Scientist: The target is a periplasmic protein from Campylobacter concisus, with this sequence: MKKVLLFLAVIALNVSAVTSEEVEKSWDNMVNAMAEMRPVYTMKYANELRNQCLKGENCLACEKFIKIPIAAAGLAKFSDSKLGTKLLGMVESYANKIYDHGCHKIGCKAICDLAK

The starting antibody Fv, with its heavy chain (HC) and light chain (LC) each numbered sequentially, is: VH: QVQLQQSDAELVKPGASVKISCKASGYTITNYFIHWVKQKPEQGLEWIGYIYLKLGIVKYNEKFKGKATLTADKSSSTAYMQLNSLTSEDSAVYFCKMQGPGYWGQGTTLTVSS VL: DIVMTQSQKFMSTSLGNRVSVTCKASQNIEDGVAWFQQKPGQSPKTLIYSASTRASGVPDRFTGSGSGTDFTLTINNVQSEDLAEYFCQQKRQTPYTFGGGTKLEIK

Structure prediction before any mutation:
């Protein structure tokens, strides 16, 4: 019984624990794919950041996700690409969920400050 | 269409420094990743690094850390690469390039001669 | 560092033929490969990015294929102006390494 409870606790921690290194890696991969006009993988890594925020407790993931429009603005201007428009649309469509989770559920100061 | 104009060829002595410019005509350079590439005569291409001023990002190939410094000036829409402590191994053509499918500059030939 | 290998340093062909230039990555690079054409004394020109997307103004006789580690640039109906050196570059992760090049000659 103790080993099962410890095992379940370890599994629960690992499932909910997203590290800042993992977030930075997903961000770097997305920025790279975006800069090189690789839409399939740009969207893959943008979705990773969203999931790291919404399914975790690491504020950095939420902060990175809301910064995607800043990075994409240059690329949309560069090519008027459908990718830039698609990224902006994705971030906008999740804005309320990111705010509710990032600010109200996990207390990320930077996310709460967006309302100000 | 974006065009990249690089500064003229340079002939310099070992130990000197040089600053190569890359000007984008008609567009705001800070909105793009600007890459720098080295090509030695009859040899391959080496990626030096990139700069993206919009987010304050500069990345270097470790091989060129301390050798190259990448900067950009928003008001003149010009990217710069400074090469320090020059040796004959730095003699090459250096290109700037816009991100993705963008244009390459015409290249700047650097000759380091004792 | 990711090594990009172009095993054929030199290729020779005739006008109108099809040629394939290959590039192998030392690890999975997804679709993160670009192909460039360089003529003597000129800057490289981007032909293909994201493994298979042609750059603007590139003739449709240039096609790119592959994913993961094995990539191919195919030139159909080779023209005299295709006499050049062809390079691949991985753009998956820094440093963005280049292949050694393949020189195409037309006999």
């Amino acid at each position: 019984m103790k080993k099962v409870l410890l095992f379940l606790a370890v599994i629960a921690l690992n499932v909910s624990a997203v590290t800042s290194e993992e977030v930075e890696k997903s961000w770097d991969n997305m920025v790279n794919a975006m800069a090189e006009m690789r839409p399939v993988y740009t969207m893959k890594y943008a979705n990773e950041l969203r999931n790291q925020c919404l399914k975790g407790e690491n504020c950095l993931a939420c902060e990175k996700f809301i910064k995607i429009p800043i990075a994409a603005a240059g690329l949309a201007k560069f090519s008027d690409s459908k990718l830039g428009t698609k990224l902006l649309g994705m971030v906008e469509s999740y804005a309320n969920k990111i705010y509710d989770h990032g600010c109200h559920k996990i207390g990320c100061k930077a996310i709460c400050d967006l309302a100000k | 269409q974006v065009q990249l104009q690089q500064s003229d060829a340079e002939l310099v002595k070992p130990g000197a420094s040089v600053k190569i410019s890359c000007k984008a005509s008609g567009y705001t350079i800070t909105n793009y990743f600007i890459h720098w590439v080295k090509q030695k005569p009859e040899q391959g291409l080496e990626w030096i690094g990139y700069i993206y001023l919009k987010l304050g990002i500069v990345k270097y190939n470790e091989k060129f850390k301390g050798k190259a410094t990448l900067t950009a000036d928003k008001s003149s829409s010009t990217a710069y690469m400074q090469l320090n402590s020059l040796t004959s191994e730095d003699s090459a053509v250096y290109f700037c390039k816009m991100q993705g499918p963008g244009y390459w500059g015409q290249g700047t030939t650097l000759t380091v001669s004792s | 560092d990711i090594v990009m290998t172009q095993s054929q340093k030199f290729m020779s062909t005739s006008l109108g033929n099809r040629v394939s230039v290959t590039c192998k990555a030392s690890q999975n690079i997804e679709d993160g490969v670009a192909w460039f054409q360089q003529k003597p004394g000129q800057s490289p020109k981007t032909l293909i990015y994201s493994a298979s997307t042609r750059a603007s103004g590139v003739p449709d006789r240039f096609t790119g294929s592959g994913s993961g580690t094995d990539f191919t640039l195919t030139i159909n109906n080779v023209q005299s102006e295709d006499l050049a050196e062809y390079f691949c570059q991985q753009k998956r992760q820094t440093p963005y390494t280049f292949g050694g090049g393949t020189k195409l000659e037309i006999k």

Colleague: All the structures and binding outcomes here come from a model, and none is a measurement.

Scientist: What does HC N31D, in CDR-H1, do in the first trial?

Colleague: It comes out ahead of the starting design in the prediction. The asparagine only grazes target G74, L75 and K77, whereas aspartate rests against K77 and forms a salt bridge with it. Adding a complementary charge with almost no change in size probably explains the gain. This becomes the reference, the design that the next substitutions build on and are compared with.

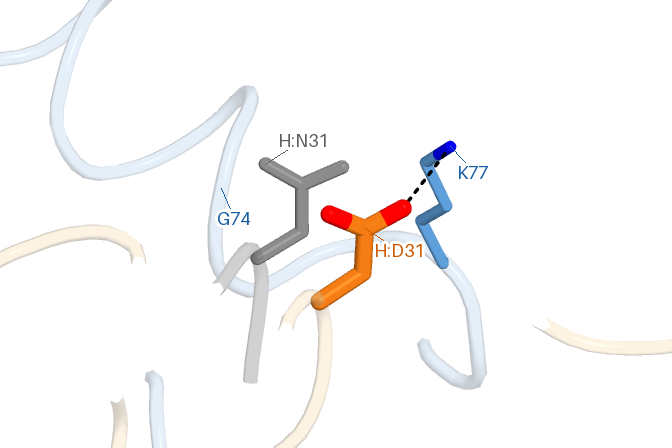
HC N31D beside target G74 and K77, with the old side chain gray, the new one orange and target residues blue. Each close-up shows one of several predicted models, with close polar atoms joined by dashes; the text goes by what most predictions agree on, which may be fewer bonds.

Scientist: How about HC F33M/G102S together with LC G32I?

Colleague: That scores far below the reference, and the model cannot place the antibody reliably. In the reference, HC F33 lies against target A35, HC G102 has no consistent contact, and LC G32 skims target R38. Losing a ring or crowding either glycine site could be responsible, but this trial cannot separate them.

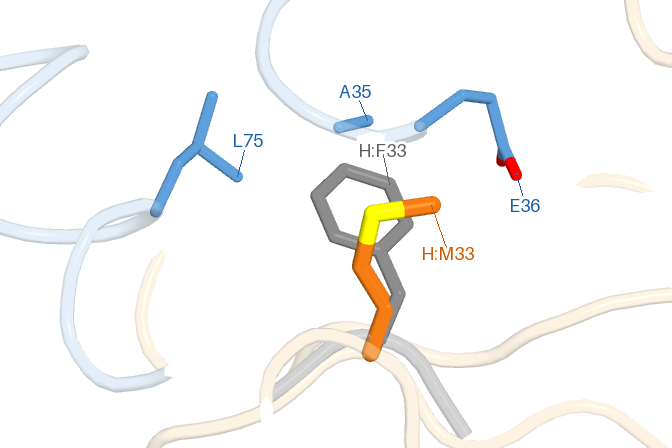
HC F33M, overlaid on the reference pose, with target A35, E36 and L75.

Scientist: And HC Y52K/P101D with LC R92G?

Colleague: The combination is predicted to be severely damaging, again with no trustworthy binding pose. It removes HC Y52 in CDR-H2, which brushes target G74, HC P101 in CDR-H3, which sits against target M37, and LC R92 in CDR-L3, which hydrogen-bonds to target N29 and, through its backbone, N32. Putting charges in place of ring side chains may be costly, though no single substitution can be blamed.

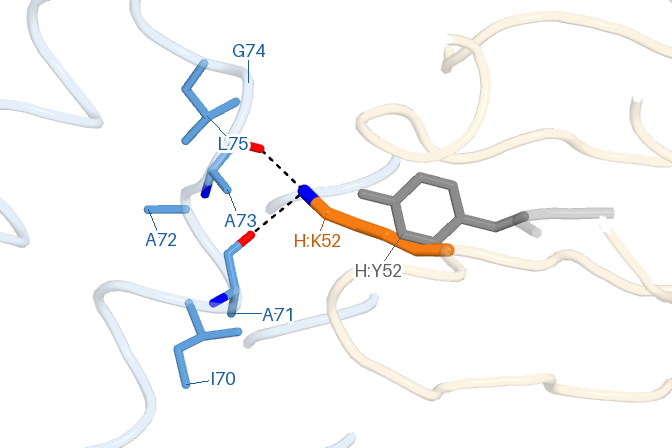
HC Y52K with the target stretch from I70 to L75.

Scientist: What happens with LC K91V, in CDR-L3?

Colleague: It scores far above the reference and takes its place. Valine keeps the contact with target E36, but gives up lysine's salt bridge to it and a backbone hydrogen bond to target N32. Meanwhile HC H35 settles against target A35 and E36, hydrogen-bonding to the A35 backbone. My inference is that the long, charged lysine costs more to accommodate than its salt bridge repays.

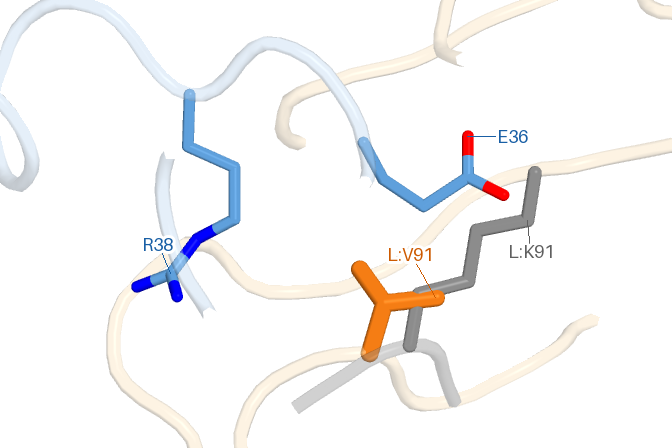
LC K91V near target E36 and R38.

Scientist: Where does HC K54E/G100D with LC E30D land?

Colleague: Far behind in the prediction. In CDR-L1, LC E30 forms a salt bridge with target R38 and a hydrogen bond with Y45; the shorter aspartate keeps only the contact with Y41. HC D100 meets target F78 but lacks glycine's backbone hydrogen bond to E36, and HC E54 largely lets go of target I70. Any of these losses could contribute.

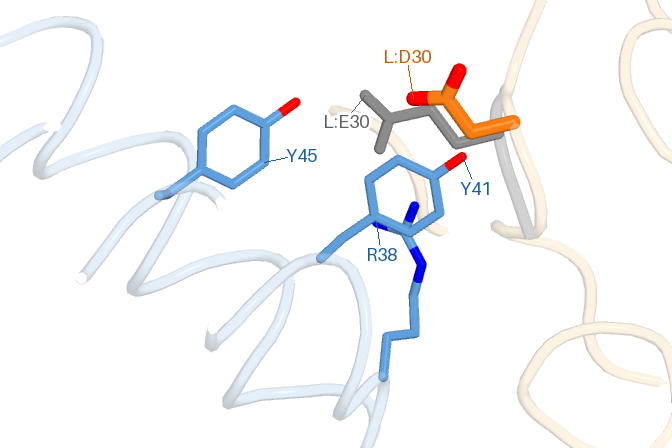
LC E30D with target R38, Y41 and Y45.

Scientist: What about HC K97L alone, at the base of CDR-H3?

Colleague: It is predicted to be very damaging. The lysine forms a salt bridge with target E36, while leucine finds no lasting partner, and HC H35 also loses its hold on target A35 and E36. That glutamate seems to need a countercharge, with HC position 97 better placed to supply it than LC position 91.

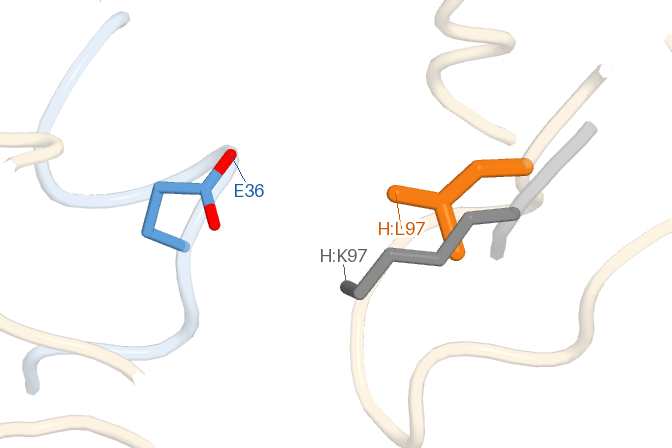
HC K97L and target E36.

Scientist: Back at LC position 91, how does V91N compare?

Colleague: It scores about level with the reference, so valine stays. Asparagine lies against target E36 just as valine does, while some polar contacts elsewhere come and go. Since a polar side chain serves as well as a greasy one, the earlier gain probably comes from removing lysine's length or charge.

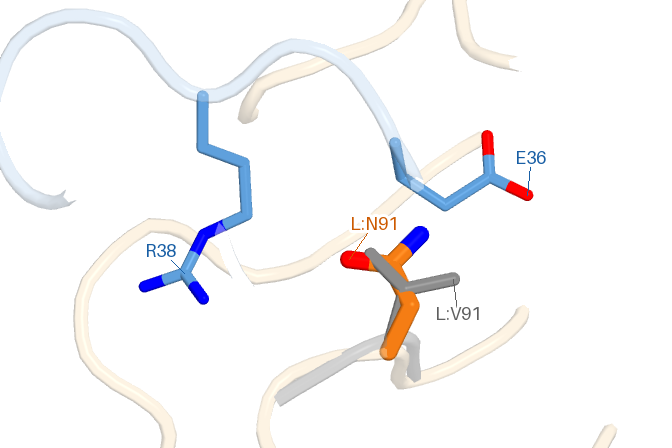
LC V91N beside target E36 and R38.

Scientist: What does LC G32K, in CDR-L1, give?

Colleague: A variant that falls far behind in the prediction and has no dependable pose. The glycine sits at the fringe of target R38, where lysine would add both bulk and a like charge. Uncharged isoleucine here is also part of a poorly scoring combination, so lack of room is a plausible common cause.

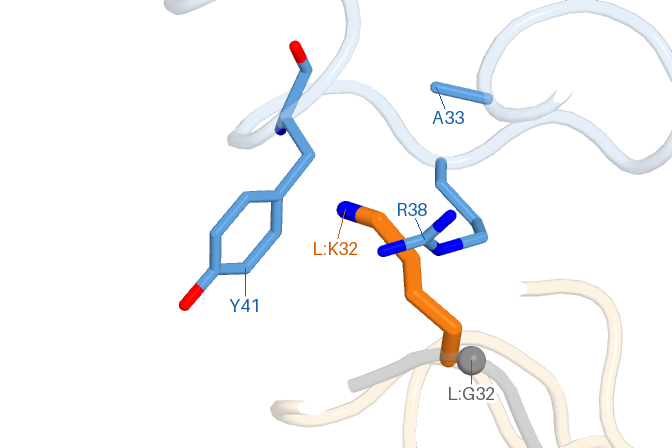
LC G32K, overlaid on the reference pose, with target A33, R38 and Y41.

Scientist: Suppose HC F33W is combined with LC D31E/R92N.

Colleague: That scores far below the reference, leaving the placement of the antibody uncertain. In the reference, HC F33 fits against target V31, M34 and A35. LC D31 pairs with target R38 and touches Y41, and LC R92 hydrogen-bonds to target N29 and Y45. A larger ring, a longer acid or a shorter hydrogen-bond donor could each upset that fit.

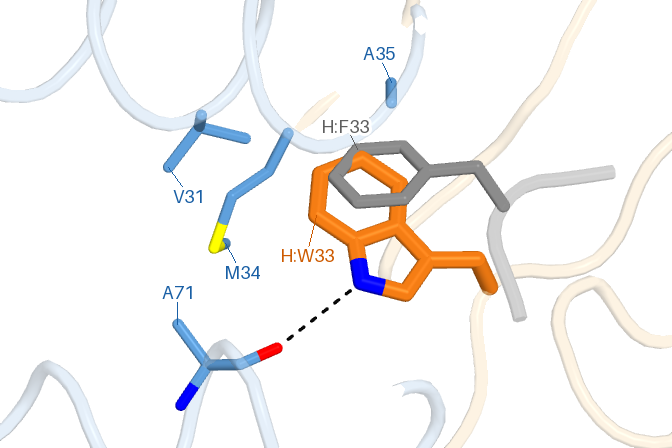
HC F33W with target V31, M34, A35 and A71.

Scientist: And LC S56R, in CDR-L2?

Colleague: It is predicted to be tolerated, with no real gain, and is not kept. Serine's backbone hydrogen bond to target D80 disappears, and arginine merely brushes target S79. This edge of the interface appears to contribute little.

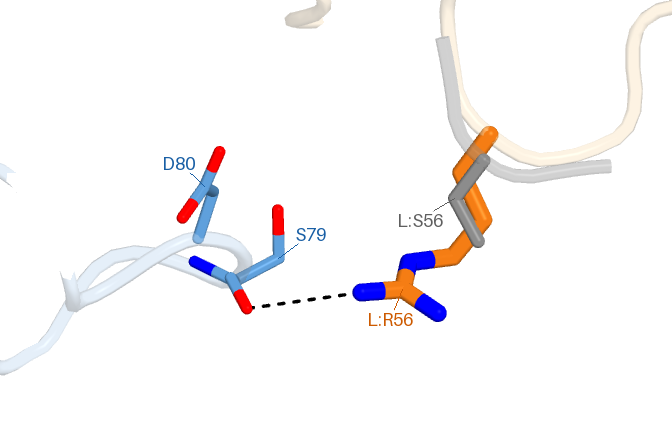
LC S56R near target S79 and D80.

Scientist: How does HC D31R/Y52R/P101L fare?

Colleague: The prediction puts it far behind, and the pose moves. HC R31 loses the salt bridge to target K77 and presents a like charge instead. HC R52 gives up tyrosine's contact and backbone-directed hydrogen bond with target A71, and HC L101 keeps target F78 but loses M37 and D80. The charge reversal is a reasonable suspect given the first trial, but it is not isolated here.

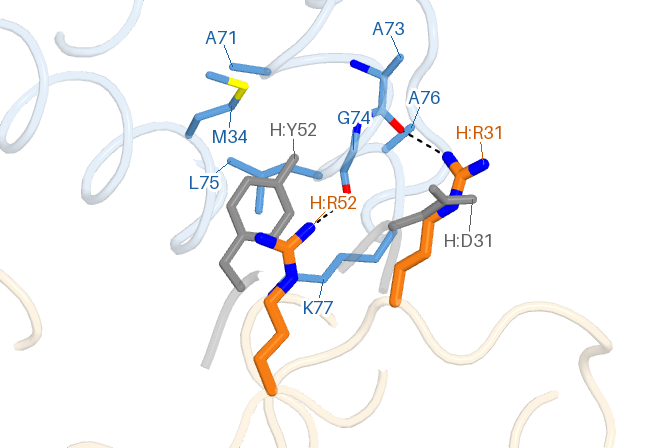
HC D31R/Y52R with target residues including A71, G74, L75 and K77.

Scientist: What is the outcome for LC S50N, in CDR-L2?

Colleague: It scores far below the reference. Asparagine keeps serine's contact with target R38 and even adds a hydrogen bond to the target M37 backbone. However, LC Y49 loses target M37 and HC H35 stops resting on target A35. The larger side chain may nudge its neighbors out of place, but the contacts do not clearly account for so large a drop.

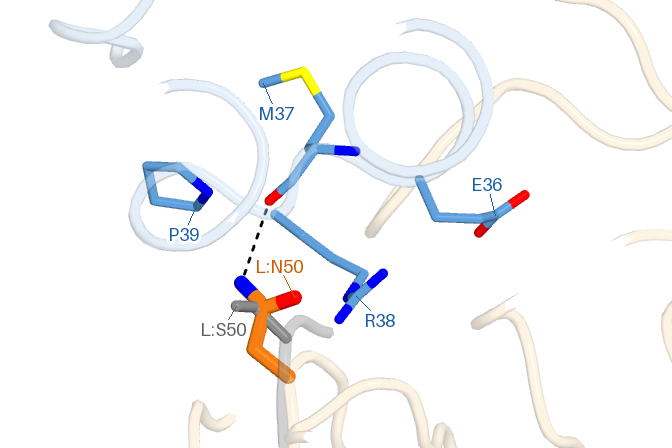
LC S50N with target E36, M37, R38 and P39.

Scientist: What about HC Y32F/Q99G with LC Y96F?

Colleague: This set is predicted to be advantageous and becomes the reference. HC F32 keeps tyrosine's contact with target F78 and adds L75, and HC Y27 now lies against target K77 and F78. HC G99 gives up glutamine's contacts with target M37 and F78 and its hydrogen bond to the M34 backbone. LC F96 touches target N32 without a hydrogen bond, while HC Y50 gains one to that residue. Closer nonpolar packing around target L75 and F78 may outweigh the losses, but the credit belongs to the set as a whole.

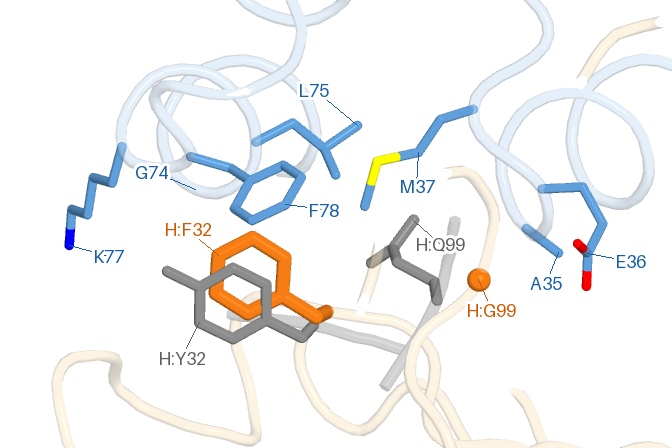
HC Q99G/Y32F with target residues including A35, E36, M37, L75 and F78.

Scientist: How does HC Y27Q, in CDR-H1, compare?

Colleague: It comes out roughly even in the prediction, so tyrosine stays. Glutamine loses the ring's contact with target F78 and hardly reaches K77, suggesting that this packing is dispensable.

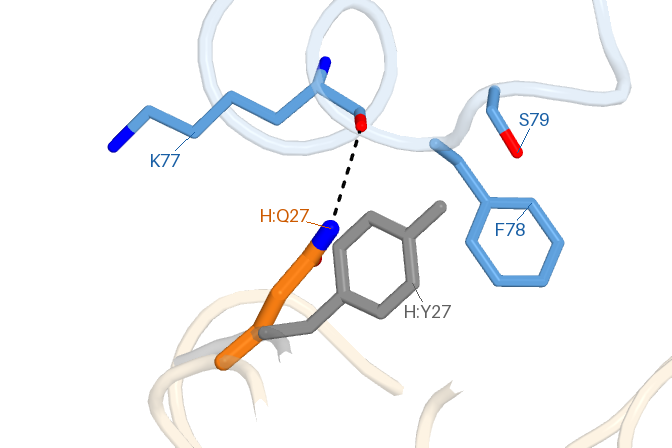
HC Y27Q near target K77, F78 and S79.

Scientist: And LC D31Y, in CDR-L1?

Colleague: That is predicted to be damaging. Tyrosine still touches target Y41 but cannot replace aspartate's salt bridge to R38. Other salt bridges go too: LC E30 with target R38, HC K97 with target E36, and HC K59 with target D28. The aspartate may help hold the wider charge network in register.

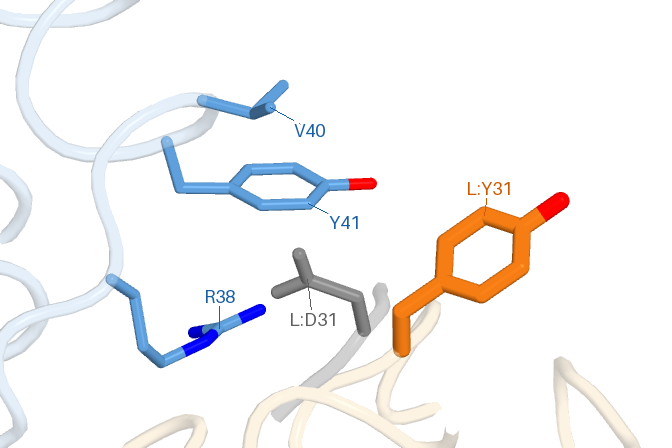
LC D31Y with target R38, V40 and Y41.

Scientist: What does HC Y27W do?

Colleague: It scores about the same as the reference and is not adopted. Tryptophan covers target K77 and F78 as tyrosine does. With glutamine also tolerated, this position seems fairly indifferent to ring size or aromaticity.

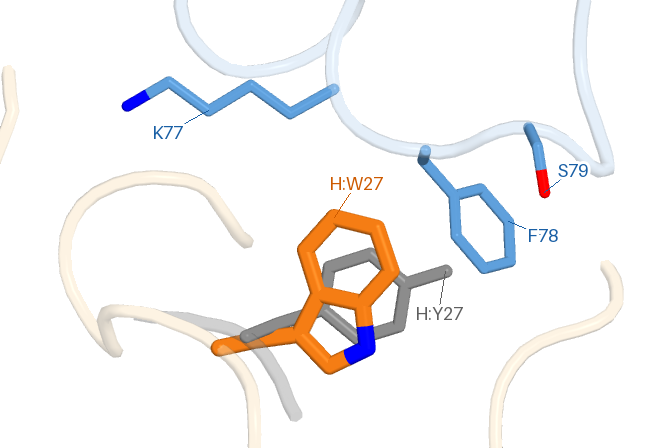
HC Y27W beside target K77, F78 and S79.

Scientist: How about HC H35L, at the end of CDR-H1?

Colleague: It is predicted to be neutral, and histidine is retained. Leucine loses the hydrogen bonds to target E36 and the A35 backbone and only skims those residues, while HC Y50 picks up target V31. The histidine's contacts therefore look replaceable, and are unlikely by themselves to explain the results for LC K91V or HC K97L.

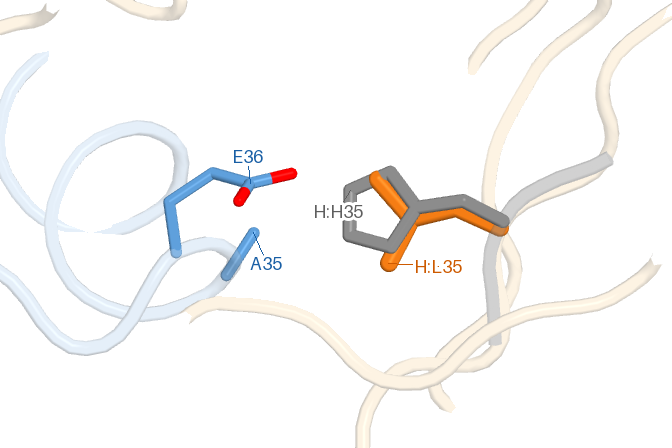
HC H35L with target A35 and E36.

Scientist: Which design is best overall?

Colleague: The one carrying HC N31D/Y32F/Q99G and LC K91V/Y96F. It comes out far ahead of the start in the prediction, with a confidently modelled interface. Its sequence is: VH: QVQLQQSDAELVKPGASVKISCKASGYTITDFFIHWVKQKPEQGLEWIGYIYLKLGIVKYNEKFKGKATLTADKSSSTAYMQLNSLTSEDSAVYFCKMGGPGYWGQGTTLTVSS VL: DIVMTQSQKFMSTSLGNRVSVTCKASQNIEDGVAWFQQKPGQSPKTLIYSASTRASGVPDRFTGSGSGTDFTLTINNVQSEDLAEYFCQQVRQTPFTFGGGTKLEIK

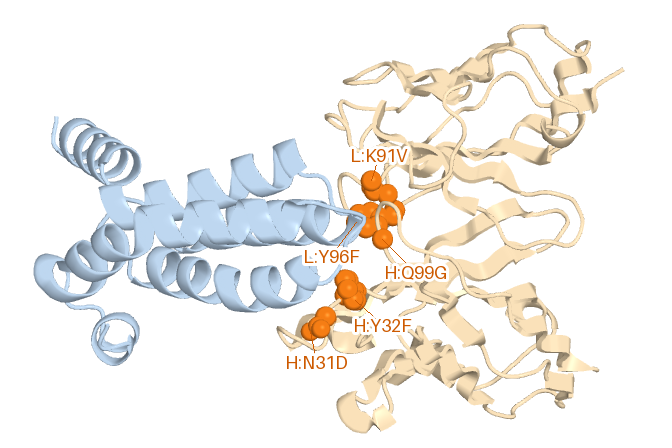
The whole final complex, with the target pale blue, the binder pale orange and the side chains that differ from the start as orange spheres.

Scientist: So what does this target want from a binder?

Colleague: The predictions favor well-placed countercharges: aspartate at HC 31 for target K77, lysine at HC 97 for target E36, and aspartate at LC 31, alongside LC E30, for target R38. They also favor a compact, uncharged residue at LC 91 and keeping the small LC G32 and S50.

Around those positions, the best model has HC F33 on target V31, M34 and A35, HC Y52 on A71, HC F32 and P101 around F78, and LC R92 hydrogen-bonding to N29 and Y45. These, like LC E30, HC G99 and LC F96, are varied only in combinations, so their individual importance is less certain. HC 27, HC 35 and LC 56 accept the alternatives tried.

The predictions argue against lysine at LC 91, extra bulk close to target R38, and removing the charge at HC 97 or LC 31. An added hydrogen bond or salt bridge appears to help only when the side chain making it also fits.